The target is a 2OG-Fe(II) oxygenase from Gammaproteobacteria.

Target sequence: MNPNLDIQALAAEYDRDERIRIQDVFAAEFAEQVAAHCEQHVPYEYIFVVDGENKVATADEMRTMDSNDAQVLQSKIMEAAAEGVGFLYCGYMMGRARRQAESLPMQFLHSIFEYLNSEEMLSFVSRISGRDDLRSADGQFTRYQPGQFLTRHLDDITSEQRRLAYVFSFCRDWHPDWGGLLQFYEKDGTPRDAWAPGFNTLSLFDVRHVHSVTYVTPFAKRPRHSLTGWFRSMDGSFSG

Starting minibinder: SLFIDKLEYKGVTFSLLFFKKRNEDGTKTPVVRIFAKNAKGEFIYGAAEATPKTDVKVDVKNDGKIDTITVETDEDFLNS

In silico complex, binder last:
Amino acid sequence: MNPNLDIQALAAEYDRDERIRIQDVFAAEFAEQVAAHCEQHVPYEYIFVVDGENKVATADEMRTMDSNDAQVLQSKIMEAAAEGVGFLYCGYMMGRARRQAESLPMQFLHSIFEYLNSEEMLSFVSRISGRDDLRSADGQFTRYQPGQFLTRHLDDITSEQRRLAYVFSFCRDWHPDWGGLLQFYEKDGTPRDAWAPGFNTLSLFDVRHVHSVTYVTPFAKRPRHSLTGWFRSMDGSFSG
Amino acid sequence: SLFIDKLEYKGVTFSLLFFKKRNEDGTKTPVVRIFAKNAKGEFIYGAAEATPKTDVKVDVKNDGKIDTITVETDEDFLNS
């Protein structure tokens, strides 16, 4: 974490709305290496909803799909979104890096996951949120490209004991008109805060906040890179 | 806990990341991760359990020849 952060001031801000966006959250050189690995080394897969079911496809499967089949798939993904529950984005579950840790870049991805589960990280988010029940972190490396999105949802899944949602963002010079906003809503659908992704920022919020990642427009010039997931009150499966 | 330290080794400036990883049995292990770009611009990385003086093995040139880099750990970190 950045040693110059004013933890007490950040905790006071979080206490107001149970959500906060923190600038310069990592030390700069760590943030740059995380960003470079998100851009160059994460083996992203496509994650989407079709016919009410969550699907995962490899980059090769998507690249080699017949153009007519791809058009049908796109239409089905958009129909799920129109029905109010849909997504299309790229991800790579952080726990997989350990099992694939034969290269130095993959070993570094695994160290990022270890760090998110570290005493220092859990202490930091506990102090910001005022929680004392956090035991583990889970999540994925995520990438949104033009045409990708995550519709309005809640992260509060009782069996998973999620307490806080996190988004570490690594987007340079992101223009708000490109979309990909972390948008918050009231339960009645009234939009509230909308946060453009930054570089080396943390969005931390209570899992009871309804939110979305807004559609990334066709004119976005760069992918939206992030680490996303949850701090949980249950012990995770983590080992070095 | 903080990735703020630097280490020079044979013309390469390493960044040092110290943290306590959490084990499945609830214990915590102090660790160090070191990384840099080598003289050829290639990513290099080493990992070890942190001790007062830690030997970290790194292939600095990415050529199969392993260097051993001694990293000193802040005593307050080890005792916290």

All structures and outcomes described here were computed with a structural model and remain unverified by experiment.

## Trial 1: A36->G

Binder A36, on the fourth strand, had no steady target contact. Honestly, the A36->G mutant looked like an improvement in predicted binding, and it became the parent. G36 only grazed target Q33, while binder E24 lost contact with target S239. Removing the methyl group may have let the strand settle differently, but the contacts did not explain the gain.

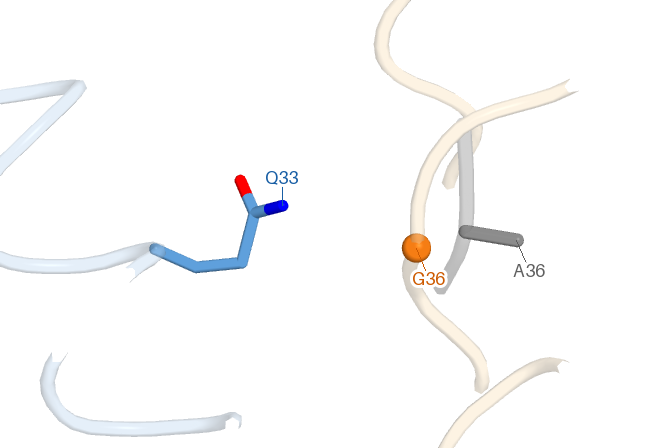
A36->G beside target Q33, with the old side chain gray, the new one orange and target residues blue. Here and below, any dashes link polar atoms that lie close in one sampled model; the discussion ignores those that don't recur across predictions.

## Trial 2: F35->M

Binder F35, on the same strand, rested against target F30, Q33 and F108. F35->M likely disfavored complex formation strongly, and it was dropped. The variant had no reliable placement on the target. Methionine is hydrophobic too, so this aromatic patch probably needed the flat, rigid ring.

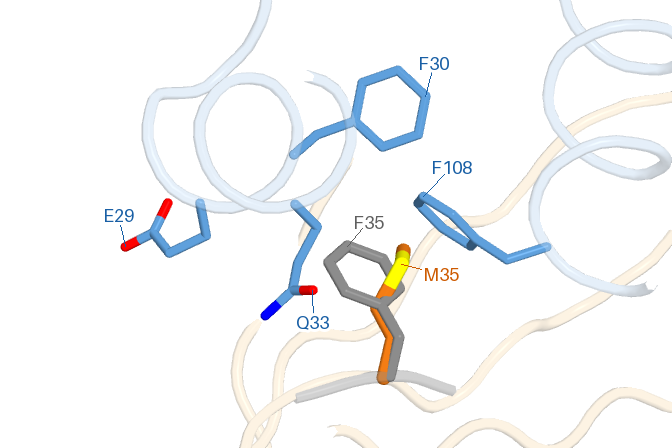
F35->M laid onto the parent's pose, with target E29, F30, Q33 and F108.

## Trial 3: E72->T and E75->K

Neither binder E72, on the seventh strand, nor E75, in the helix, steadily touched the target. For the pair, the model expected binding to hold, and the parent stayed. Both new residues remained off the interface, which probably explained the tolerance.

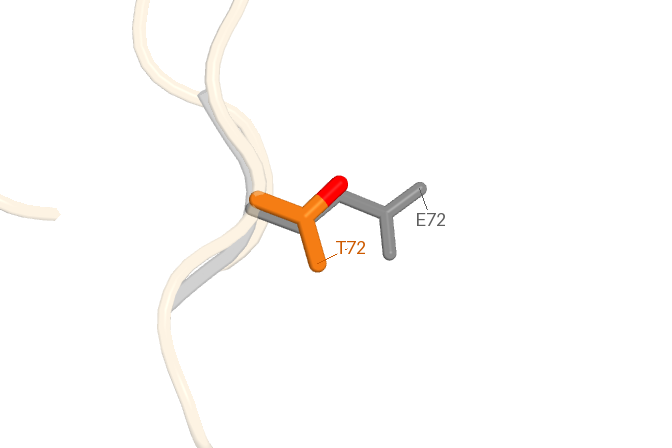
E72->T, with no target residue close enough to draw.

## Trial 4: A39->K, F43->D, E49->K and E72->T

Of these binder residues, only F43 on the fifth strand had steady contacts, lying against target Q33, H37, L104 and F108. The computed verdict was greatly reduced binding, and the set was discarded. No dependable pose emerged. A carboxylate facing a largely hydrophobic patch was the obvious suspect, though it was not tested alone.

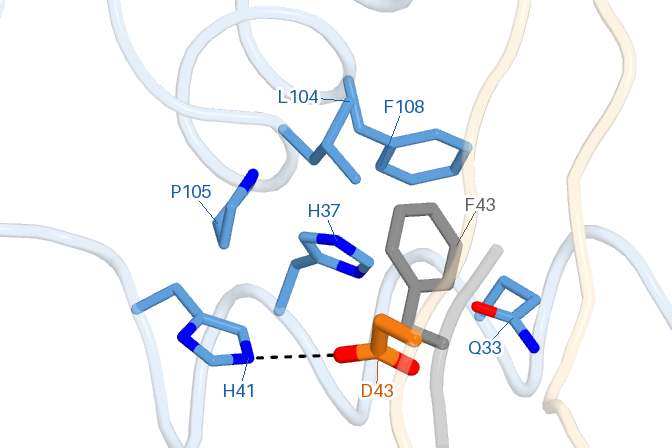
F43->D with target Q33, H37, L104, P105 and F108.

## Trial 5: L17->D and K20->R

On the binder's third strand, L17 packed against target F30 and Y115, while K20 lay against target E119 and E120 and made backbone hydrogen bonds to them. Honestly, this mutant looked like a large step backward in the prediction, and it was not kept. Its position on the target was uncertain. Arginine preserved the charge and could offer the same backbone, so burying aspartate against aromatic rings seemed the likelier cause.

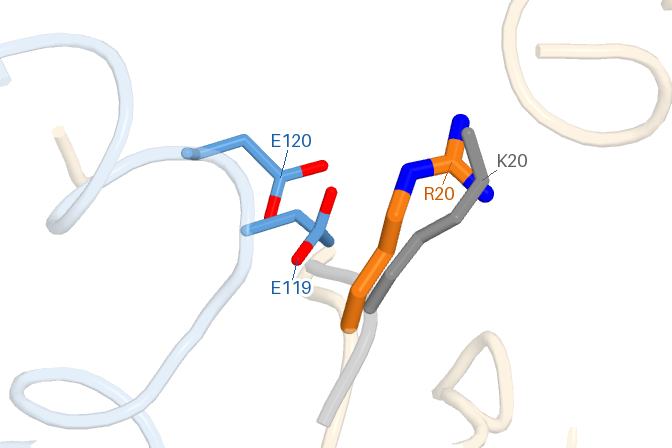
K20->R laid onto the parent's pose, with target E119 and E120.

## Trial 6: V71->I

Binder V71, on the seventh strand, had no lasting target contact. V71->I likely left complex formation unaffected, and the parent was retained. I71 also stayed clear of the target, as might be expected of a conservative replacement away from the interface.

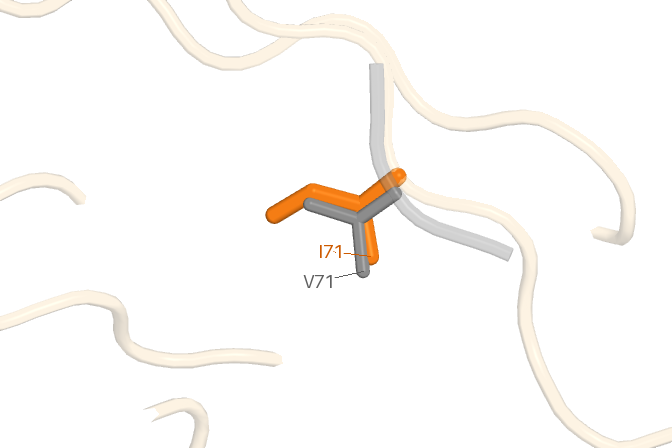
V71->I, with no target residue near enough to show.

## Trial 7: L17->Y and F43->D

Binder L17 touched target F30 and Y115, and binder F43 covered the patch around target L104 and F108. For these replacements, the model expected binding to fall steeply, and they were dropped. It could not place the binder with confidence. Tyrosine may have crowded the leucine's site, but aspartate at 43 could have accounted for the loss by itself.

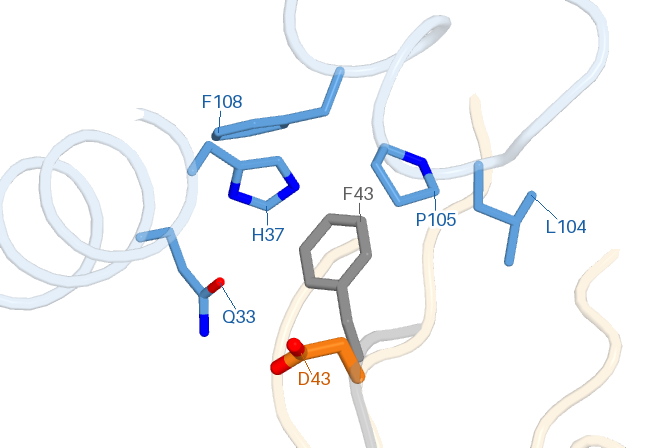
F43->D laid onto the parent's pose, with target Q33, H37, L104, P105 and F108.

## Trial 8: R22->G and R33->Q

Binder R22 lay along target N117, S118 and L122, near the like-charged R135. Binder R33 hydrogen-bonded to target S111 and formed a salt bridge with E114. The predicted verdict was much weaker binding, so the parent stood. No convincing pose was found. Glycine gave up a long side chain's packing and glutamine could not form the salt bridge, and either may have mattered.

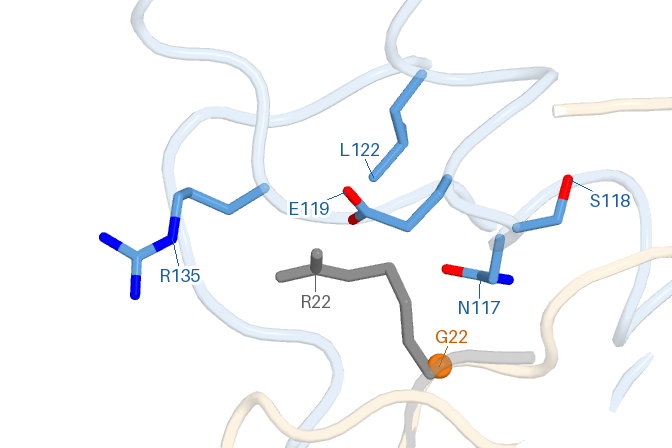
R22->G laid onto the parent's pose, with target N117, S118, E119, L122 and R135.

## Trial 9: E72->T

Binder E72, which had no steady target partner, was replaced alone. Honestly, the E72->T mutant looked like a wash in the model, and it was not adopted. T72 found no partner either, suggesting that this position contributed little to recognition.

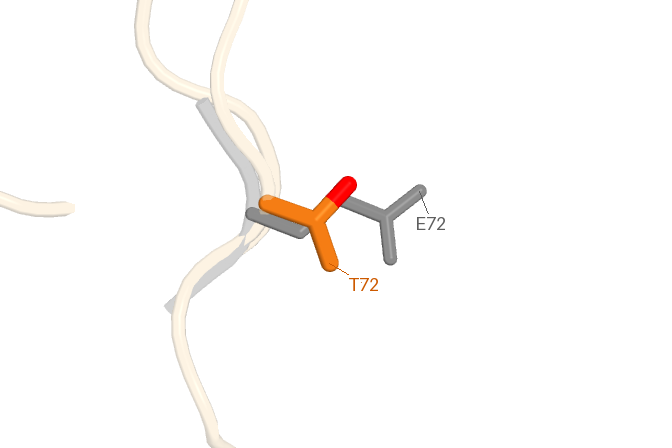
E72->T, with no target residue within drawing range.

## Trial 10: F19->L and F77->L

Binder F19, on the third strand, sat against target E114, Y115 and S118, whereas F77 in the binder's helix only brushed target E120. The pair likely disfavored complex formation heavily and was discarded. The binder had no well-defined pose. Leucine may have covered too little of the surface around target Y115, although disturbed packing within the binder at 77 was also possible.

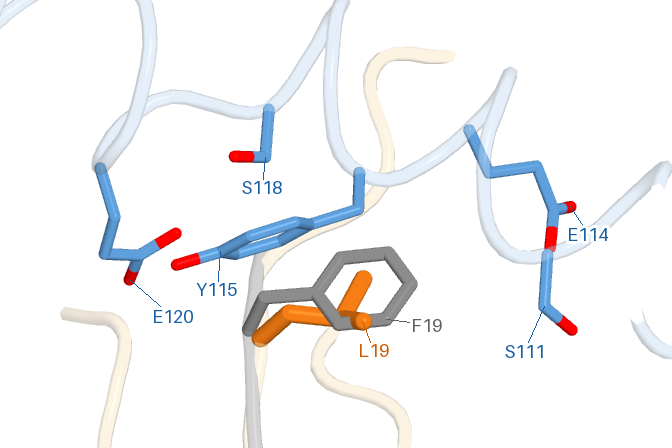
F19->L laid onto the parent's pose, with target S111, E114, Y115, S118 and E120.

## Trial 11: F43->N

Binder F43, resting on target Q33, H37, L104 and F108, was replaced alone. For F43->N, the model expected binding to fall sharply, and the parent stayed. No trustworthy pose resulted. Since asparagine is neutral, losing the ring's hydrophobic cover appeared sufficient to undo this arrangement, even without an added charge.

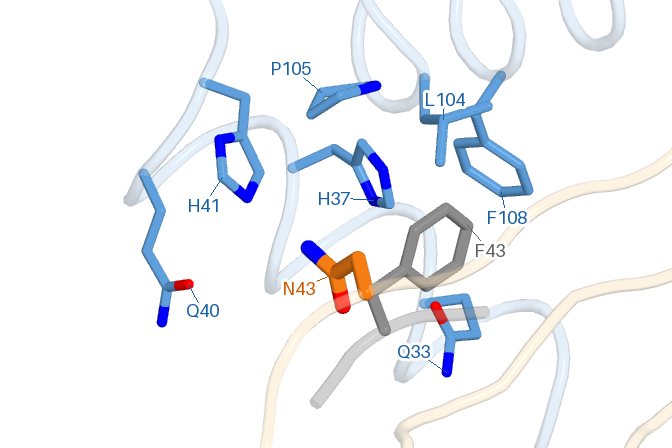
F43->N with target Q33, H37, L104, P105 and F108.

## Trial 12: K6->N, R22->K, R33->I and F43->S

Binder K6, in a loop, formed a salt bridge with target E29. Binder R22 touched target N117, S118 and L122, R33 engaged target S111 and E114, and F43 covered the patch around target L104. The computed verdict was essentially unchanged binding, and the set was not carried forward.

The pose shifted, however. N6 had no steady contact and S43 merely grazed target Q33, but I33 packed against target F30 and F108, and K22 made a backbone hydrogen bond with target N117. Binder S1 and F3 also reached target E120 and A27, respectively. These contacts may have offset the losses, suggesting that the need for F43 depended on the pose.

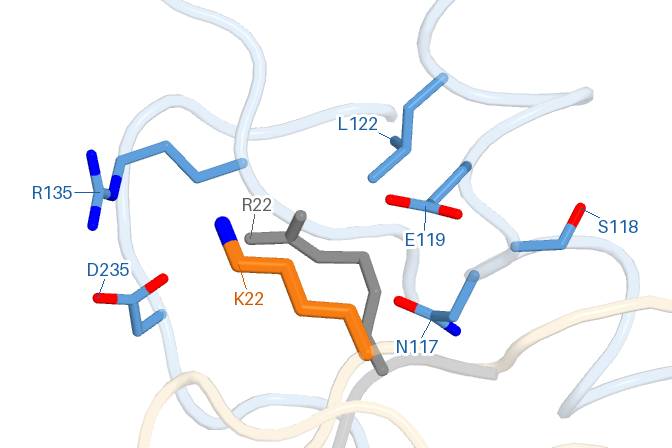
R22->K with target N117, S118, E119, L122, R135 and D235.

## Trial 13: D5->P and E72->T

Neither binder D5, in the loop after the first strand, nor E72 had a steady target contact. Honestly, this mutant looked like a predicted improvement, and it became the parent. P5 packed against target E29, and binder F3 settled onto target A27, E29 and F30, while binder L2, I4 and K6 lost packing contacts.

T72 touched nothing on the target and had been neutral alone, so D5->P probably earned the gain. Proline may have stiffened the loop and positioned F3, while also removing a negative charge near target E29.

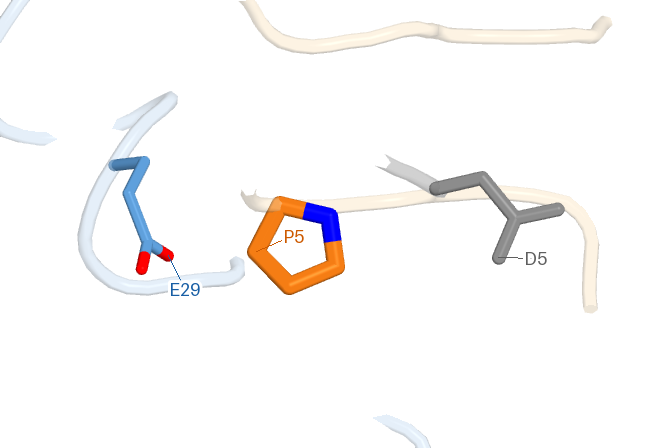
D5->P beside target E29, with the old binder laid onto the new pose.

## Trial 14: E75->K

Binder E75, in the helix, had no steady contact with the target. E75->K likely left complex formation much as it was, and it was not kept. Binder K20 gained packing against target E120, but K75 itself seemed too remote for the charge reversal to matter.

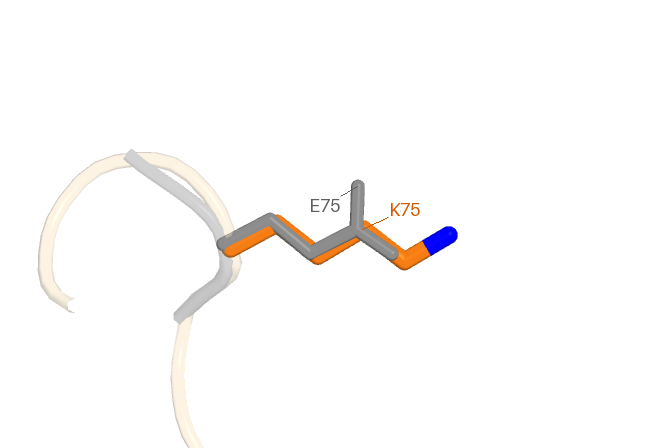
E75->K, with no target residue close enough to appear.

## Trial 15: F3->E, L17->Y, F43->D and T72->S

Binder F3 lay on target A27, E29 and F30, L17 on target F30 and Y115, and F43 on the patch around target L104 and F108. Binder T72 was off the interface. For this set, the model expected a large drop in binding, and the parent stood. No credible pose remained. Glutamate at 3 may have repelled target E29, but L17->Y and F43->D had already fared badly together.

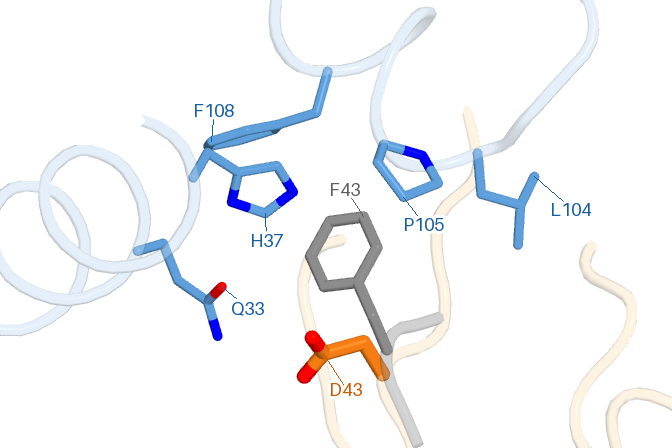
F43->D laid onto the parent's pose, with target Q33, H37, L104, P105 and F108.

## Trial 16: L16->A and N62->H

Binder L16, on the third strand, had no steady target contact, and N62, in a loop, just brushed target L104. The predicted verdict was reduced binding, and the pair was dropped. A16 stayed off the target, H62 still only brushed L104, and binder F43 lost its packing against target Q33. These small changes offered no clear explanation.

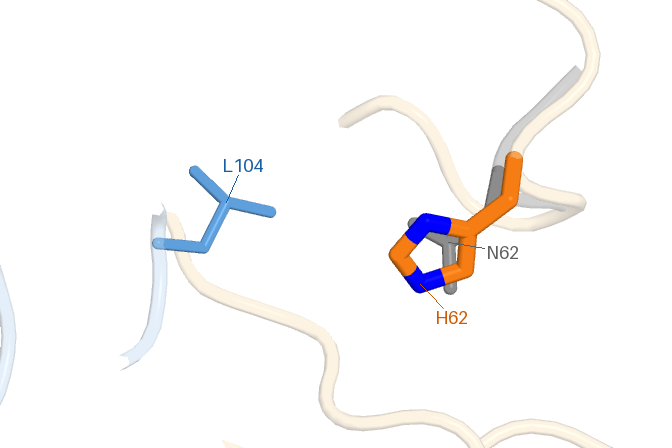
N62->H beside target L104.

## Trial 17: L16->A, K37->H, N62->H and V71->I

Binder L16 and V71 were off the interface, K37 on the fourth strand grazed target Q33, and N62 grazed target L104. Honestly, this mutant looked like an improvement in computed binding, and all its replacements were kept. The new side chains touched no more than the old ones. Binder K20 gained packing against target E120, while F43 again lost target Q33.

Adding K37->H and V71->I thus reversed the previous result. V71->I had been neutral in an earlier parent, which hinted at K37->H, but that replacement was never isolated and the contacts did not explain the gain.

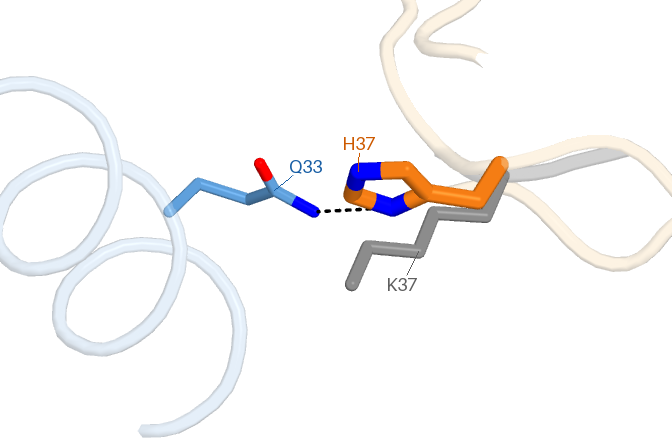
Binder K37->H beside target Q33.

## The final design and what the target wants

The design from trial 17 was the best overall, with a confidently modelled interface and far better predicted binding than the start. It carried D5->P, L16->A, A36->G, K37->H, N62->H, V71->I and E72->T.

Final sequence: SLFIPKLEYKGVTFSALFFKKRNEDGTKTPVVRIFGHNAKGEFIYGAAEATPKTDVKVDVKHDGKIDTITITTDEDFLNS

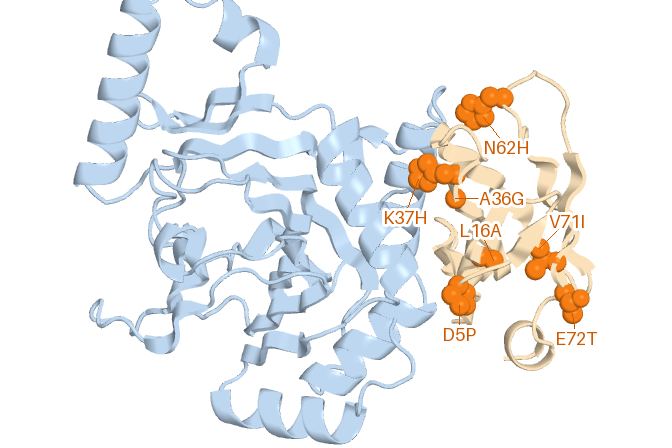
The final complex, with the target pale blue, the binder pale orange and side chains that differ from the start as orange spheres.

The predictions favored hydrophobic strands laid across the target's helices. The clearest preferences were phenylalanine at binder 35, against target F30 and F108, and at 43, against target H37, L104, P105 and F108. Binder L17 and F19 covered target Y115, though neither was tested alone. Proline at 5 was favored beside target E29, with F3 packing next to it.

Polar contacts bordered this core. Binder K21 and R33 paired with target E114, R22 and K28 paired with target E119, and K20's backbone bonded to target E119 and E120. Binder Y45 hydrogen-bonded to target Q107 and S111. These contacts suggested keeping long basic side chains and the tyrosine, although their individual value was unresolved.

In this pose, the predictions argued against methionine at 35, small polar residues at 43 and, less directly, acidic residues at 3 or 17. Changes at 71, 72 and 75 made little predicted difference on their own.